Client: My target is the replicative helicase loader/inhibitor from Neobacillus drentensis: MIKRETFALLTRITVFYDQFEVNQEKVNLWHEVLREYPLTEIQGNLLTFVRNSSYPPKLAELIACDNRMKRVPTWRKPGIQPPS

My starting antibody Fv is: VH: DVQLQESGPSLVKPSQTLSLTCSVTGDSISGNFWSWIRKFPGNRLEYMGFVAYEGATEYNPSLKSRISITRDTSKNQYYLDLNSVTTEDTATYYCANGRLEYWGQGTLVTVSA VL: DIVLTQSPATLSVTPGNSVSLSCRASQSVRSDLHWYQQKSHESPRLLIKYASTLESGIPSRFSGSGSGTDFTLSINSVETEDFGMYFCQQDDDILATFGGGTKLEIK

Folding the sequences together gives this model.
Amino acid sequence: MIKRETFALLTRITVFYDQFEVNQEKVNLWHEVLREYPLTEIQGNLLTFVRNSSYPPKLAELIACDNRMKRVPTWRKPGIQPPS
Amino acid sequence: DVQLQESGPSLVKPSQTLSLTCSVTGDSISGNFWSWIRKFPGNRLEYMGFVAYEGATEYNPSLKSRISITRDTSKNQYYLDLNSVTTEDTATYYCANGRLEYWGQGTLVTVSA
Amino acid sequence: DIVLTQSPATLSVTPGNSVSLSCRASQSVRSDLHWYQQKSHESPRLLIKYASTLESGIPSRFSGSGSGTDFTLSINSVETEDFGMYFCQQDDDILATFGGGTKLEIK
């Protein structure tokens, strides 16, 4: 993504989480990583993240957002009900 | 396909506010970023600023206190207001998307007494 | 602000010849540099994105190269429809900036 897209993403996070701050230093540092990702992917990850967290995301949580964060353990013993 | 079209006055008097509208067709403005750019006589391009979909804005520091970019998602339009214009604000004004891939046709605005 | 300096200001070429246009940034913009063409009475047209990626629908005679501070737009075998203004633009900052332009004209 381009840097103004990173700016807009961070401002969108402030709409979901009042305690999240945006400043030039944060935009610059987050963009060093986010430049390698399309905006649409990271926005989708954000929308998934906000359904399950009352805390604002860390950068890694937006990049690595996938079904693994929602999985329940399946390595239990025979006869154990798997969670749905 | 996305199309952008500028509209507004072609002549503005010094000290007045220059107000332009960009009408977007073929997509919703609520899901994207929208820019204003101007081209001066002599072919110099200046990026004026943008508005993002939550209303977040960033403006060229040279225009800081004079510029406002707003939007109306119900009309699928976004706007440029430039206050206190001088003859040095005479330019062709373009609207464009945030990545500068799709541009309007441009509208010449002359600032003259 | 990131300043983009384009050279030459004007380039005269006979159709069929090849040309190179230069864009120099005042600080590294990595590969976040794009090239536009603007013909008389037209809007700017994106040619090259991210220094070297050809935009869809742009003829393969256009190519871009460079990274950091020094960038080049090349046109192999210039055609008559290629005459006009060429601008570089950077996205390494929140606000875009443009170069001063190179006018490509018939010799």

Where do they meet?

Consultant: Mostly on the target's helices. Numbering runs sequentially along each chain; antibody residues are marked VH or VL, and the rest are the target's. VH covers the stretch from Arg4 to Val15, while VL meets Lys3, Arg4, Phe7, Glu32 and Arg35. All structures and outcomes here are computed, not measured. Each candidate is compared with the parent, the best design so far.

Client: I'm tempted to drop the candidate with valine in place of VL Asp92 and leucine in place of VL Ile94. Would I miss a better binder?

Consultant: No, predicted binding is about the same, so the parent stays. In CDR-L3, valine loses the Arg35 salt bridge but keeps the backbone hydrogen bond to Lys3. Leucine still covers Lys3, Arg4 and Phe7, though it gives up Val27 and a backbone bond to Arg4.

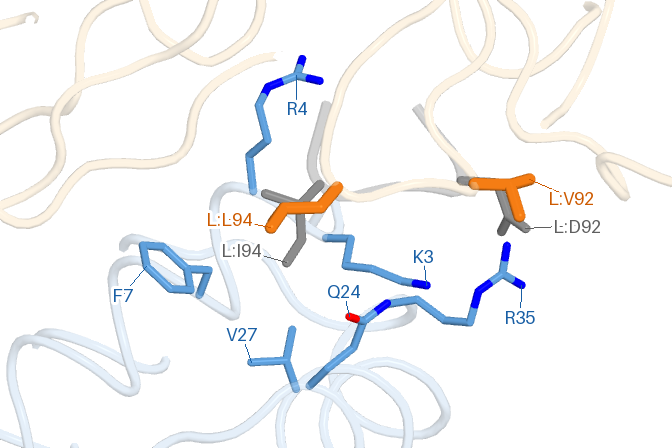
Leucine in place of VL Ile94 and valine in place of VL Asp92, near Lys3, Arg4, Phe7 and Arg35, with old side chains gray, new ones orange and target residues blue. Dashes in these pictures mark polar contacts in a single prediction; some don't hold up in repeat predictions, and the text doesn't count them.

Client: Would I regret ordering asparagine in place of VH Gly98?

Consultant: No, predicted binding improves greatly, and this becomes the parent. Glycine in CDR-H3 offers only a backbone hydrogen bond to Arg4. Asparagine keeps it and adds side-chain bonds to Arg4 and Glu5. An amide both donates and accepts, which probably suits these oppositely charged neighbors.

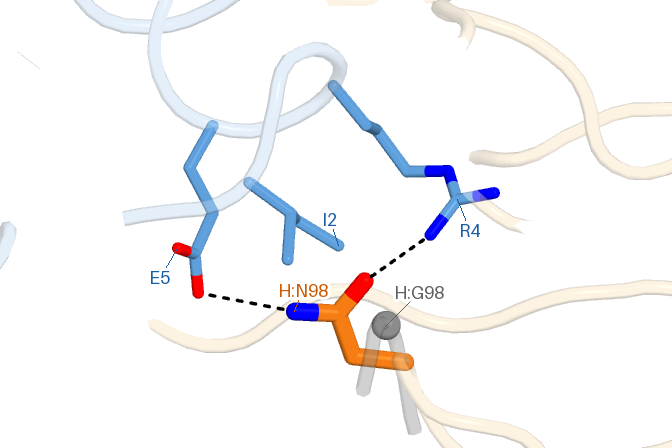
Asparagine in place of VH Gly98, with Ile2, Arg4 and Glu5.

Client: Claim: with methionine in place of VH Phe50 and histidine in place of VL Asp93, binding matches the parent's. True or false?

Consultant: False; it is predicted to be far worse. Methionine in CDR-H2 still touches Arg4 and Phe7, but VH Asn98 loses its side-chain bond to Arg4. VL position 93 only grazes the target either way, so I suspect the missing aromatic ring, though the swaps aren't separated.

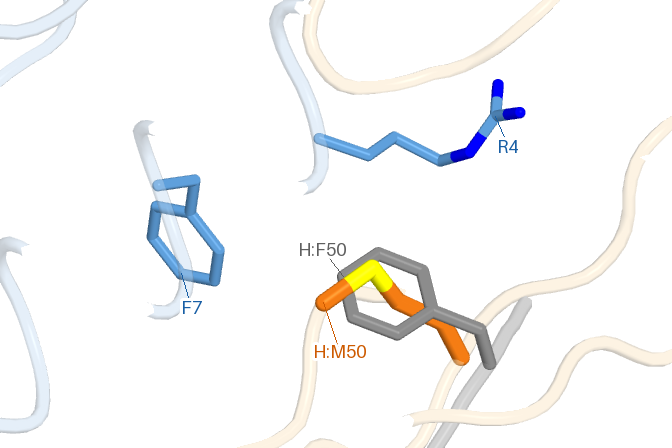
Methionine in place of VH Phe50, with Arg4 and Phe7.

Client: Do glycine in place of VH Asn98 and tyrosine in place of VL Arg30 make a weaker or stronger partner?

Consultant: Much weaker, by prediction. Glycine surrenders the side-chain bonds to Arg4 and Glu5, undoing the earlier gain. Tyrosine in CDR-L1 still lies against Arg35 but loses the Glu32 salt bridge; its share of the damage is unclear.

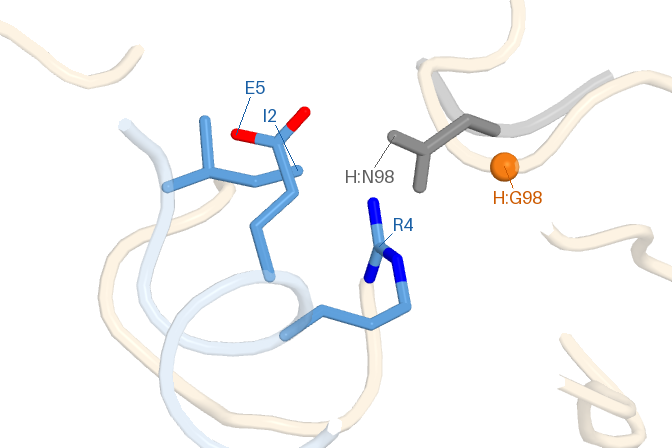
Glycine in place of VH Asn98, with Ile2, Arg4 and Glu5.

Client: Would glutamine in place of VH Glu58, with aspartate in place of VL Ser31, disrupt binding?

Consultant: No, modelled binding looks undisturbed, and the parent stays. Glutamine rests on Phe7 as glutamate does, so that contact seems not to need a charge. Neither residue at VL position 31 engages the target steadily here.

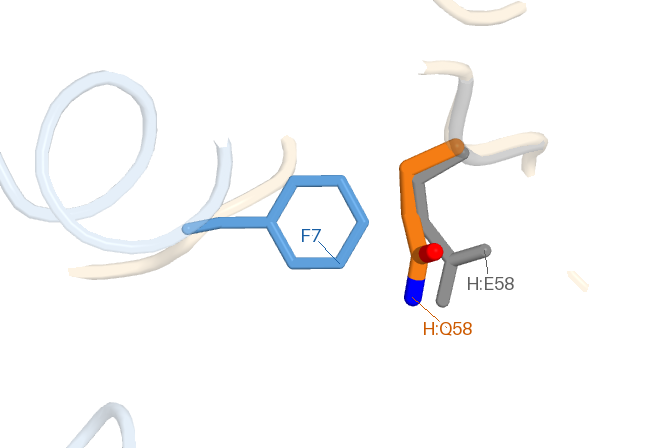
Glutamine in place of VH Glu58 beside Phe7, with the old binder laid onto the new pose.

Client: Are phenylalanine in place of VL Asp91 and glutamine in place of VL Ile94 harmful or helpful?

Consultant: Harmful, in the prediction. Phenylalanine trades the Arg4 salt bridge for contact with Ile2. Glutamine keeps isoleucine's contacts and adds a hydrogen bond to Gln24, but puts a polar group beside hydrophobic Phe7 and Val27. Either swap could be responsible.

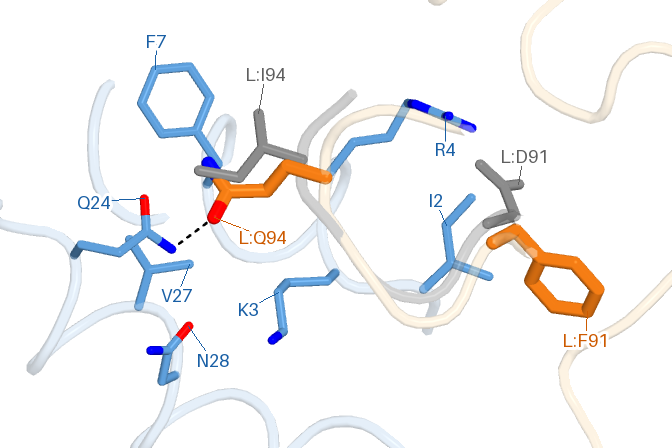
Glutamine in place of VL Ile94 and phenylalanine in place of VL Asp91, with Ile2, Arg4, Phe7, Gln24 and Val27.

Client: If I drop valine in place of VH Ala52 plus aspartate in place of VL Ser31, do I miss a better binder?

Consultant: Yes, keep it; it is predicted to bind better and becomes the parent. Neither old residue makes steady contact. Valine in CDR-H2 reaches Phe7, Ala8 and Thr11, and aspartate now pairs with Arg35. Since that aspartate brought no gain in its earlier pairing, valine filling space against the helix is the likelier cause.

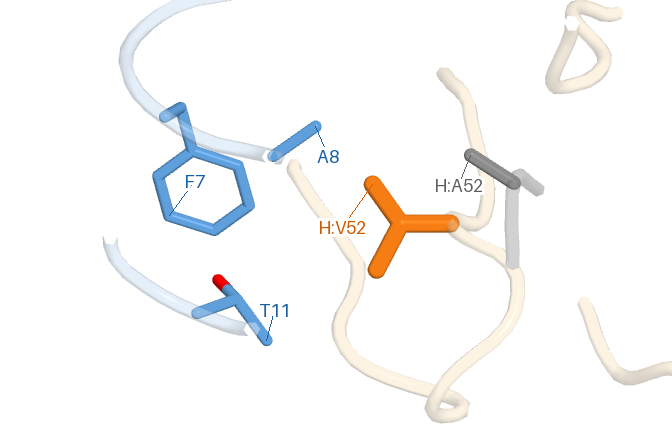
Valine in place of VH Ala52, with Phe7, Ala8 and Thr11.

Client: Is leucine in place of VH Phe50, with serine in place of VL Asp92, an order I'd regret?

Consultant: Probably; predicted binding gets much worse. Leucine touches Arg4 but loses Phe7, while serine preserves the backbone bond to Lys3. VL position 92 has already tolerated valine, so suspicion again falls on removing the ring.

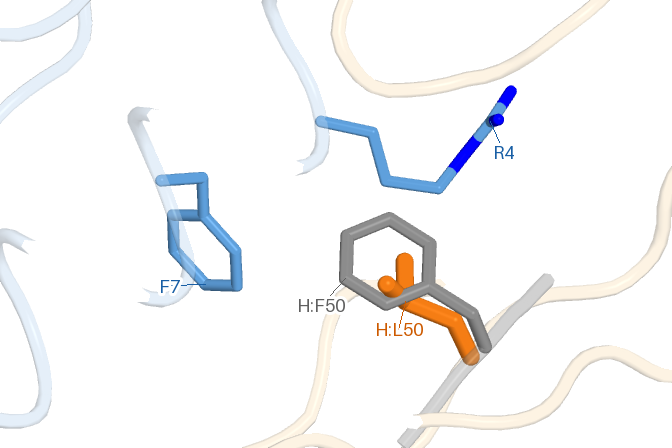
Leucine in place of VH Phe50, with Arg4 and Phe7.

Client: True or false: tyrosine in place of VH Glu54 with aspartate in place of VH Thr57 binds about as well as the parent.

Consultant: False; it is expected to bind worse. Tyrosine touches Arg12 and hydrogen-bonds to Ala8's backbone, but glutamate's Arg12 salt bridge and Val15 contact disappear. VH Val52 also loses its hold on the helix. VH position 57 only brushes Phe7 either way.

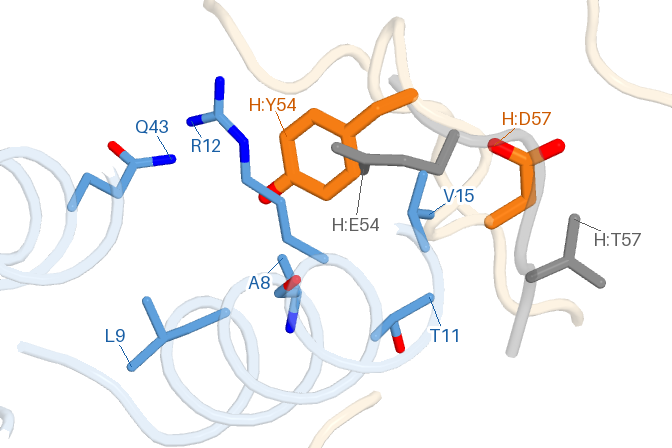
Tyrosine in place of VH Glu54 and aspartate in place of VH Thr57, with Ala8, Arg12 and Val15.

Client: Does aspartate in place of VH Glu54, alone, give a weaker or stronger partner?

Consultant: Far weaker, the model suggests. The Arg12 salt bridge survives, but the shorter side chain no longer lies along Arg12 and Val15. The pose shifts, and VH Val52 leaves Phe7 and Thr11. Charge alone seems insufficient without glutamate's reach.

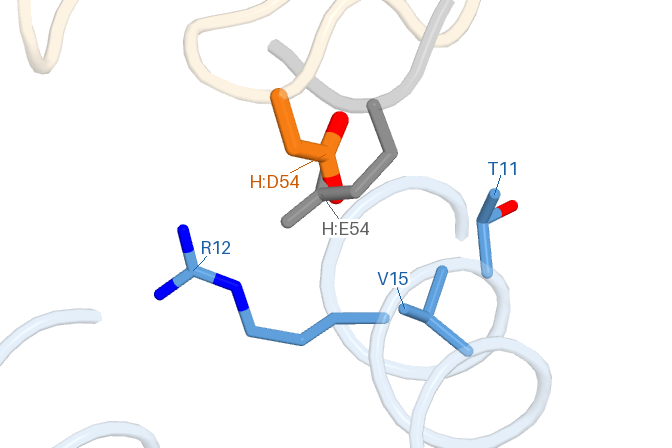
Aspartate in place of VH Glu54, with Thr11, Arg12 and Val15.

Client: Would aspartate in place of VH Ser30 and threonine in place of VH Phe50 disrupt binding?

Consultant: Yes, severely, by prediction. Small threonine hardly reaches Arg4 and loses Phe7, and the pose moves. Aspartate in CDR-H1 loses only a glancing contact with Thr40. Every replacement of VH Phe50 has fared badly, though always alongside another swap.

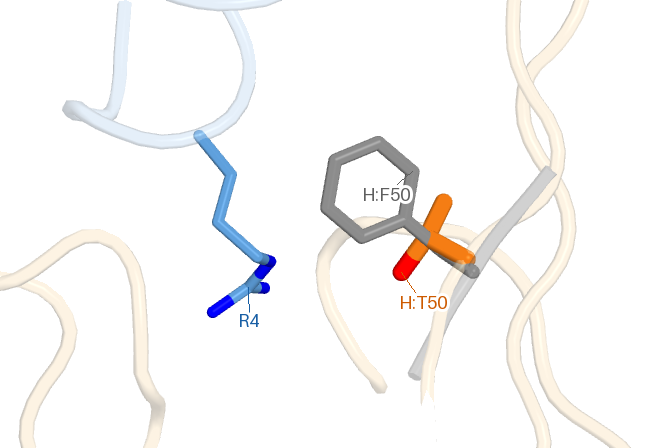
Threonine in place of VH Phe50 beside Arg4, with the old binder laid onto the new pose.

Client: Is tyrosine in place of VH Arg99 harmful or helpful?

Consultant: Very harmful, as modelled. This CDR-H3 position still contacts Ile2 and Glu5, but the Glu5 salt bridge becomes a neutral hydrogen bond. The pose shifts, pulling VH Val52 off Phe7 and Thr11. The charge pair probably helps anchor the antibody.

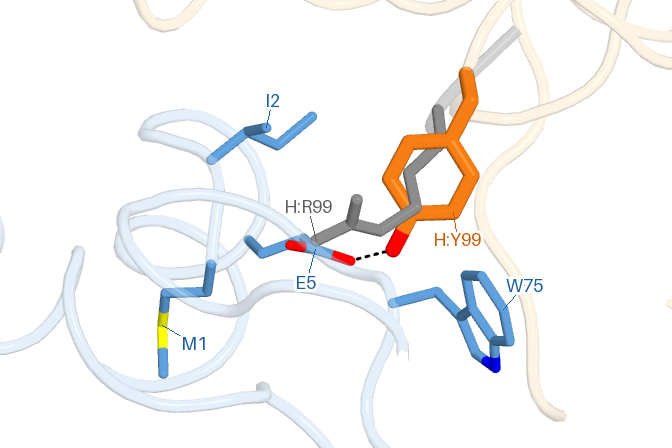
Tyrosine in place of VH Arg99, with Ile2 and Glu5.

Client: Would skipping valine in place of VL Asp91 plus leucine in place of VL Ile94 cost me a better binder?

Consultant: No, predicted binding is about level, so the parent stays. Valine loses Ile2 and the Arg4 salt bridge, while leucine keeps isoleucine's contacts except Val27. That bridge therefore looks dispensable, and its loss is an unlikely sole explanation for the earlier setback with phenylalanine there.

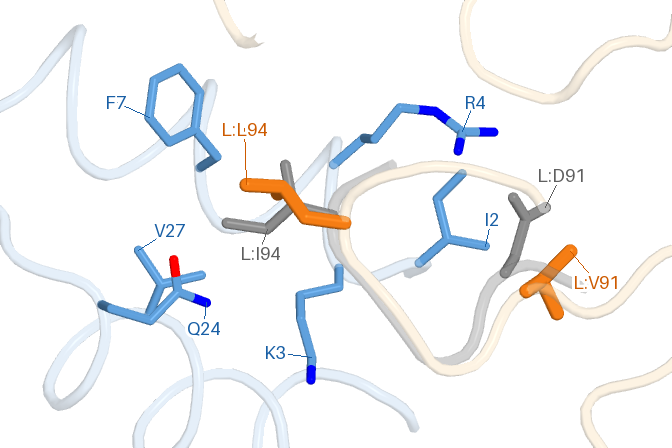
Leucine in place of VL Ile94 and valine in place of VL Asp91, with Ile2, Arg4, Phe7 and Val27.

Client: Would I regret glycine in place of VH Ser30 with glutamine in place of VH Glu58?

Consultant: No, predicted binding improves, making this the parent. The contacts don't explain why: VH position 30 still skims Thr40, and VH position 58 still rests on Phe7. Glutamine brought no gain in its earlier pairing, but neither swap is isolated.

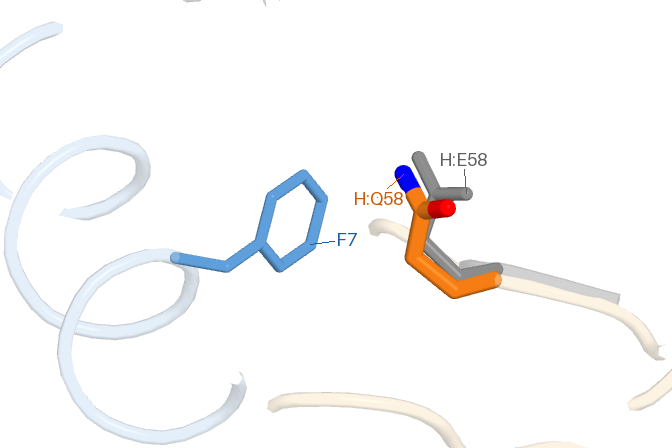
Glutamine in place of VH Glu58, with Phe7.

Client: Claim: histidine in place of VH Asn98 binds about as well as the parent. True or false?

Consultant: True, in the model; the parent stays. Histidine keeps the backbone bond to Arg4 and the hydrogen bond to Glu5, and also leans against Glu5. Bonding to Glu5, which glycine's missing side chain cannot do, may be what counts.

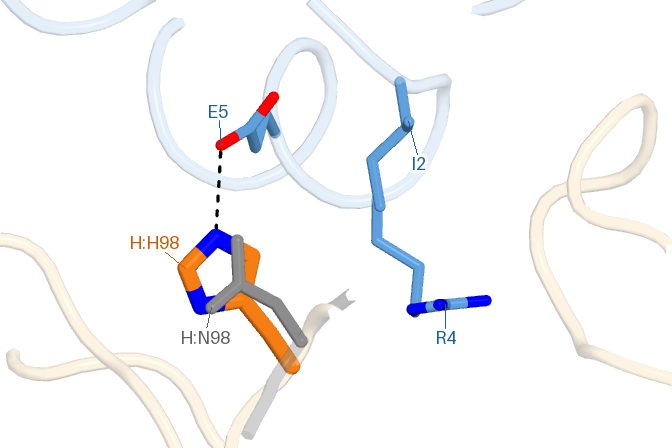
Histidine in place of VH Asn98, with Ile2, Arg4 and Glu5.

Client: On this parent, is tyrosine in place of VH Arg99 weaker or stronger?

Consultant: Weaker, by prediction, though less drastically than before. A hydrogen bond again replaces the Glu5 salt bridge, and VH Asn98 loses its own bond to Glu5. Both results suggest a positive charge belongs here.

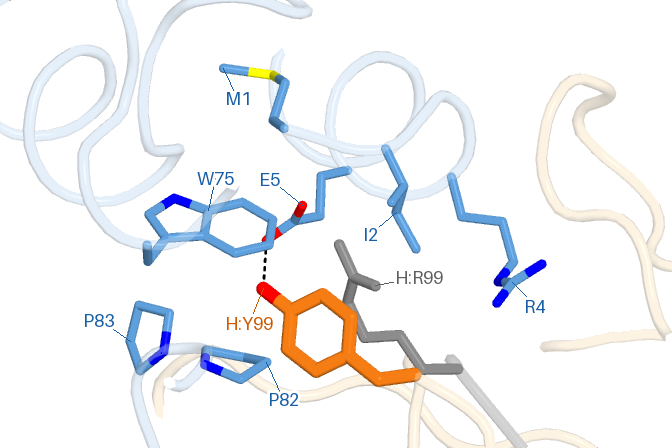
Tyrosine in place of VH Arg99, with Ile2, Arg4 and Glu5.

Client: Would aspartate in place of VL Tyr50 disrupt binding?

Consultant: No, computed binding is essentially unchanged, and the parent stays. This CDR-L2 tyrosine only brushes Ile2, and aspartate makes no steady contact. Arg35 exchanges one partner, VL Asp31, for another, VL Asp92.

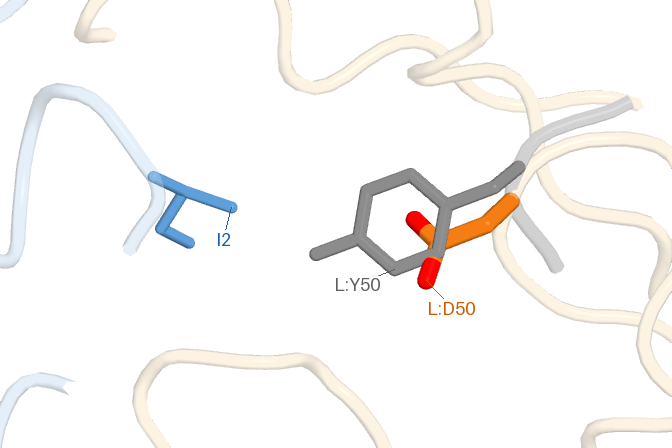
Aspartate in place of VL Tyr50, with Ile2.

Client: Is tyrosine in place of VL Asp31 harmful or helpful?

Consultant: Neither; it is predicted to be roughly neutral, so it isn't carried forward. Tyrosine gives up the Arg35 salt bridge and settles against Trp75 and Pro78. VL Asp92 picks up Arg35, which may compensate.

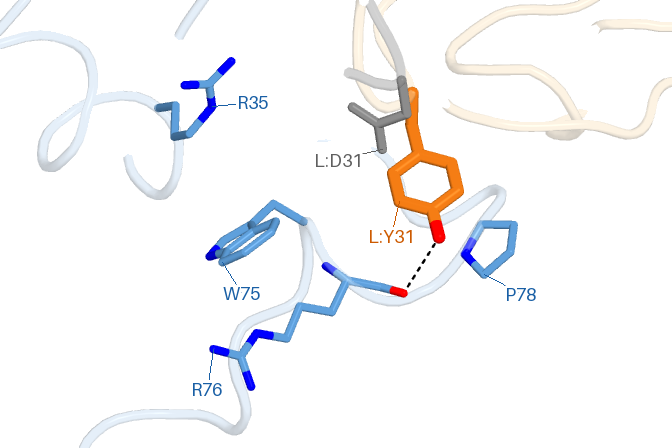
Tyrosine in place of VL Asp31, with Arg35, Trp75 and Pro78.

Client: Which design comes out best overall?

Consultant: The one carrying VH Gly30, VH Val52, VH Gln58, VH Asn98 and VL Asp31. It has a confidently modelled interface and is predicted to bind far better than the start: VH: DVQLQESGPSLVKPSQTLSLTCSVTGDSIGGNFWSWIRKFPGNRLEYMGFVVYEGATQYNPSLKSRISITRDTSKNQYYLDLNSVTTEDTATYYCANNRLEYWGQGTLVTVSA VL: DIVLTQSPATLSVTPGNSVSLSCRASQSVRDDLHWYQQKSHESPRLLIKYASTLESGIPSRFSGSGSGTDFTLSINSVETEDFGMYFCQQDDDILATFGGGTKLEIK

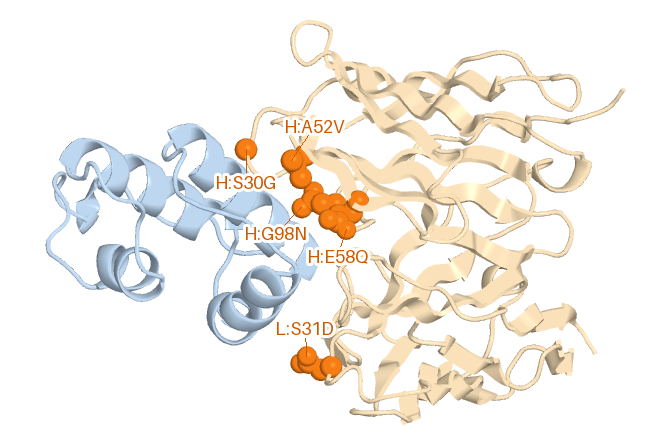
The whole final complex, with the target pale blue, the binder pale orange and side chains that differ from the start as orange spheres.

Client: So what does this target want from a binder?

Consultant: The predictions favor a close fit along the helix from Arg4 to Val15. At Glu5, they favor a hydrogen-bonding side chain at VH position 98, asparagine or histidine, beside positively charged VH Arg99. Around Phe7, they favor aromatic VH Phe50 and compact, hydrophobic VH Val52, though that evidence comes from paired swaps. At Arg12 and Val15, they favor both the charge and length of VH Glu54.

VL looks more forgiving. Isoleucine or leucine serves at its position 94, and Arg35 finds acidic partners among VL Asp31, VL Asp32 and VL Asp92. The predictions argue against removing the ring from VH Phe50, returning VH Asn98 to glycine, shortening VH Glu54, or trading VH Arg99's salt bridge for tyrosine's hydrogen bond.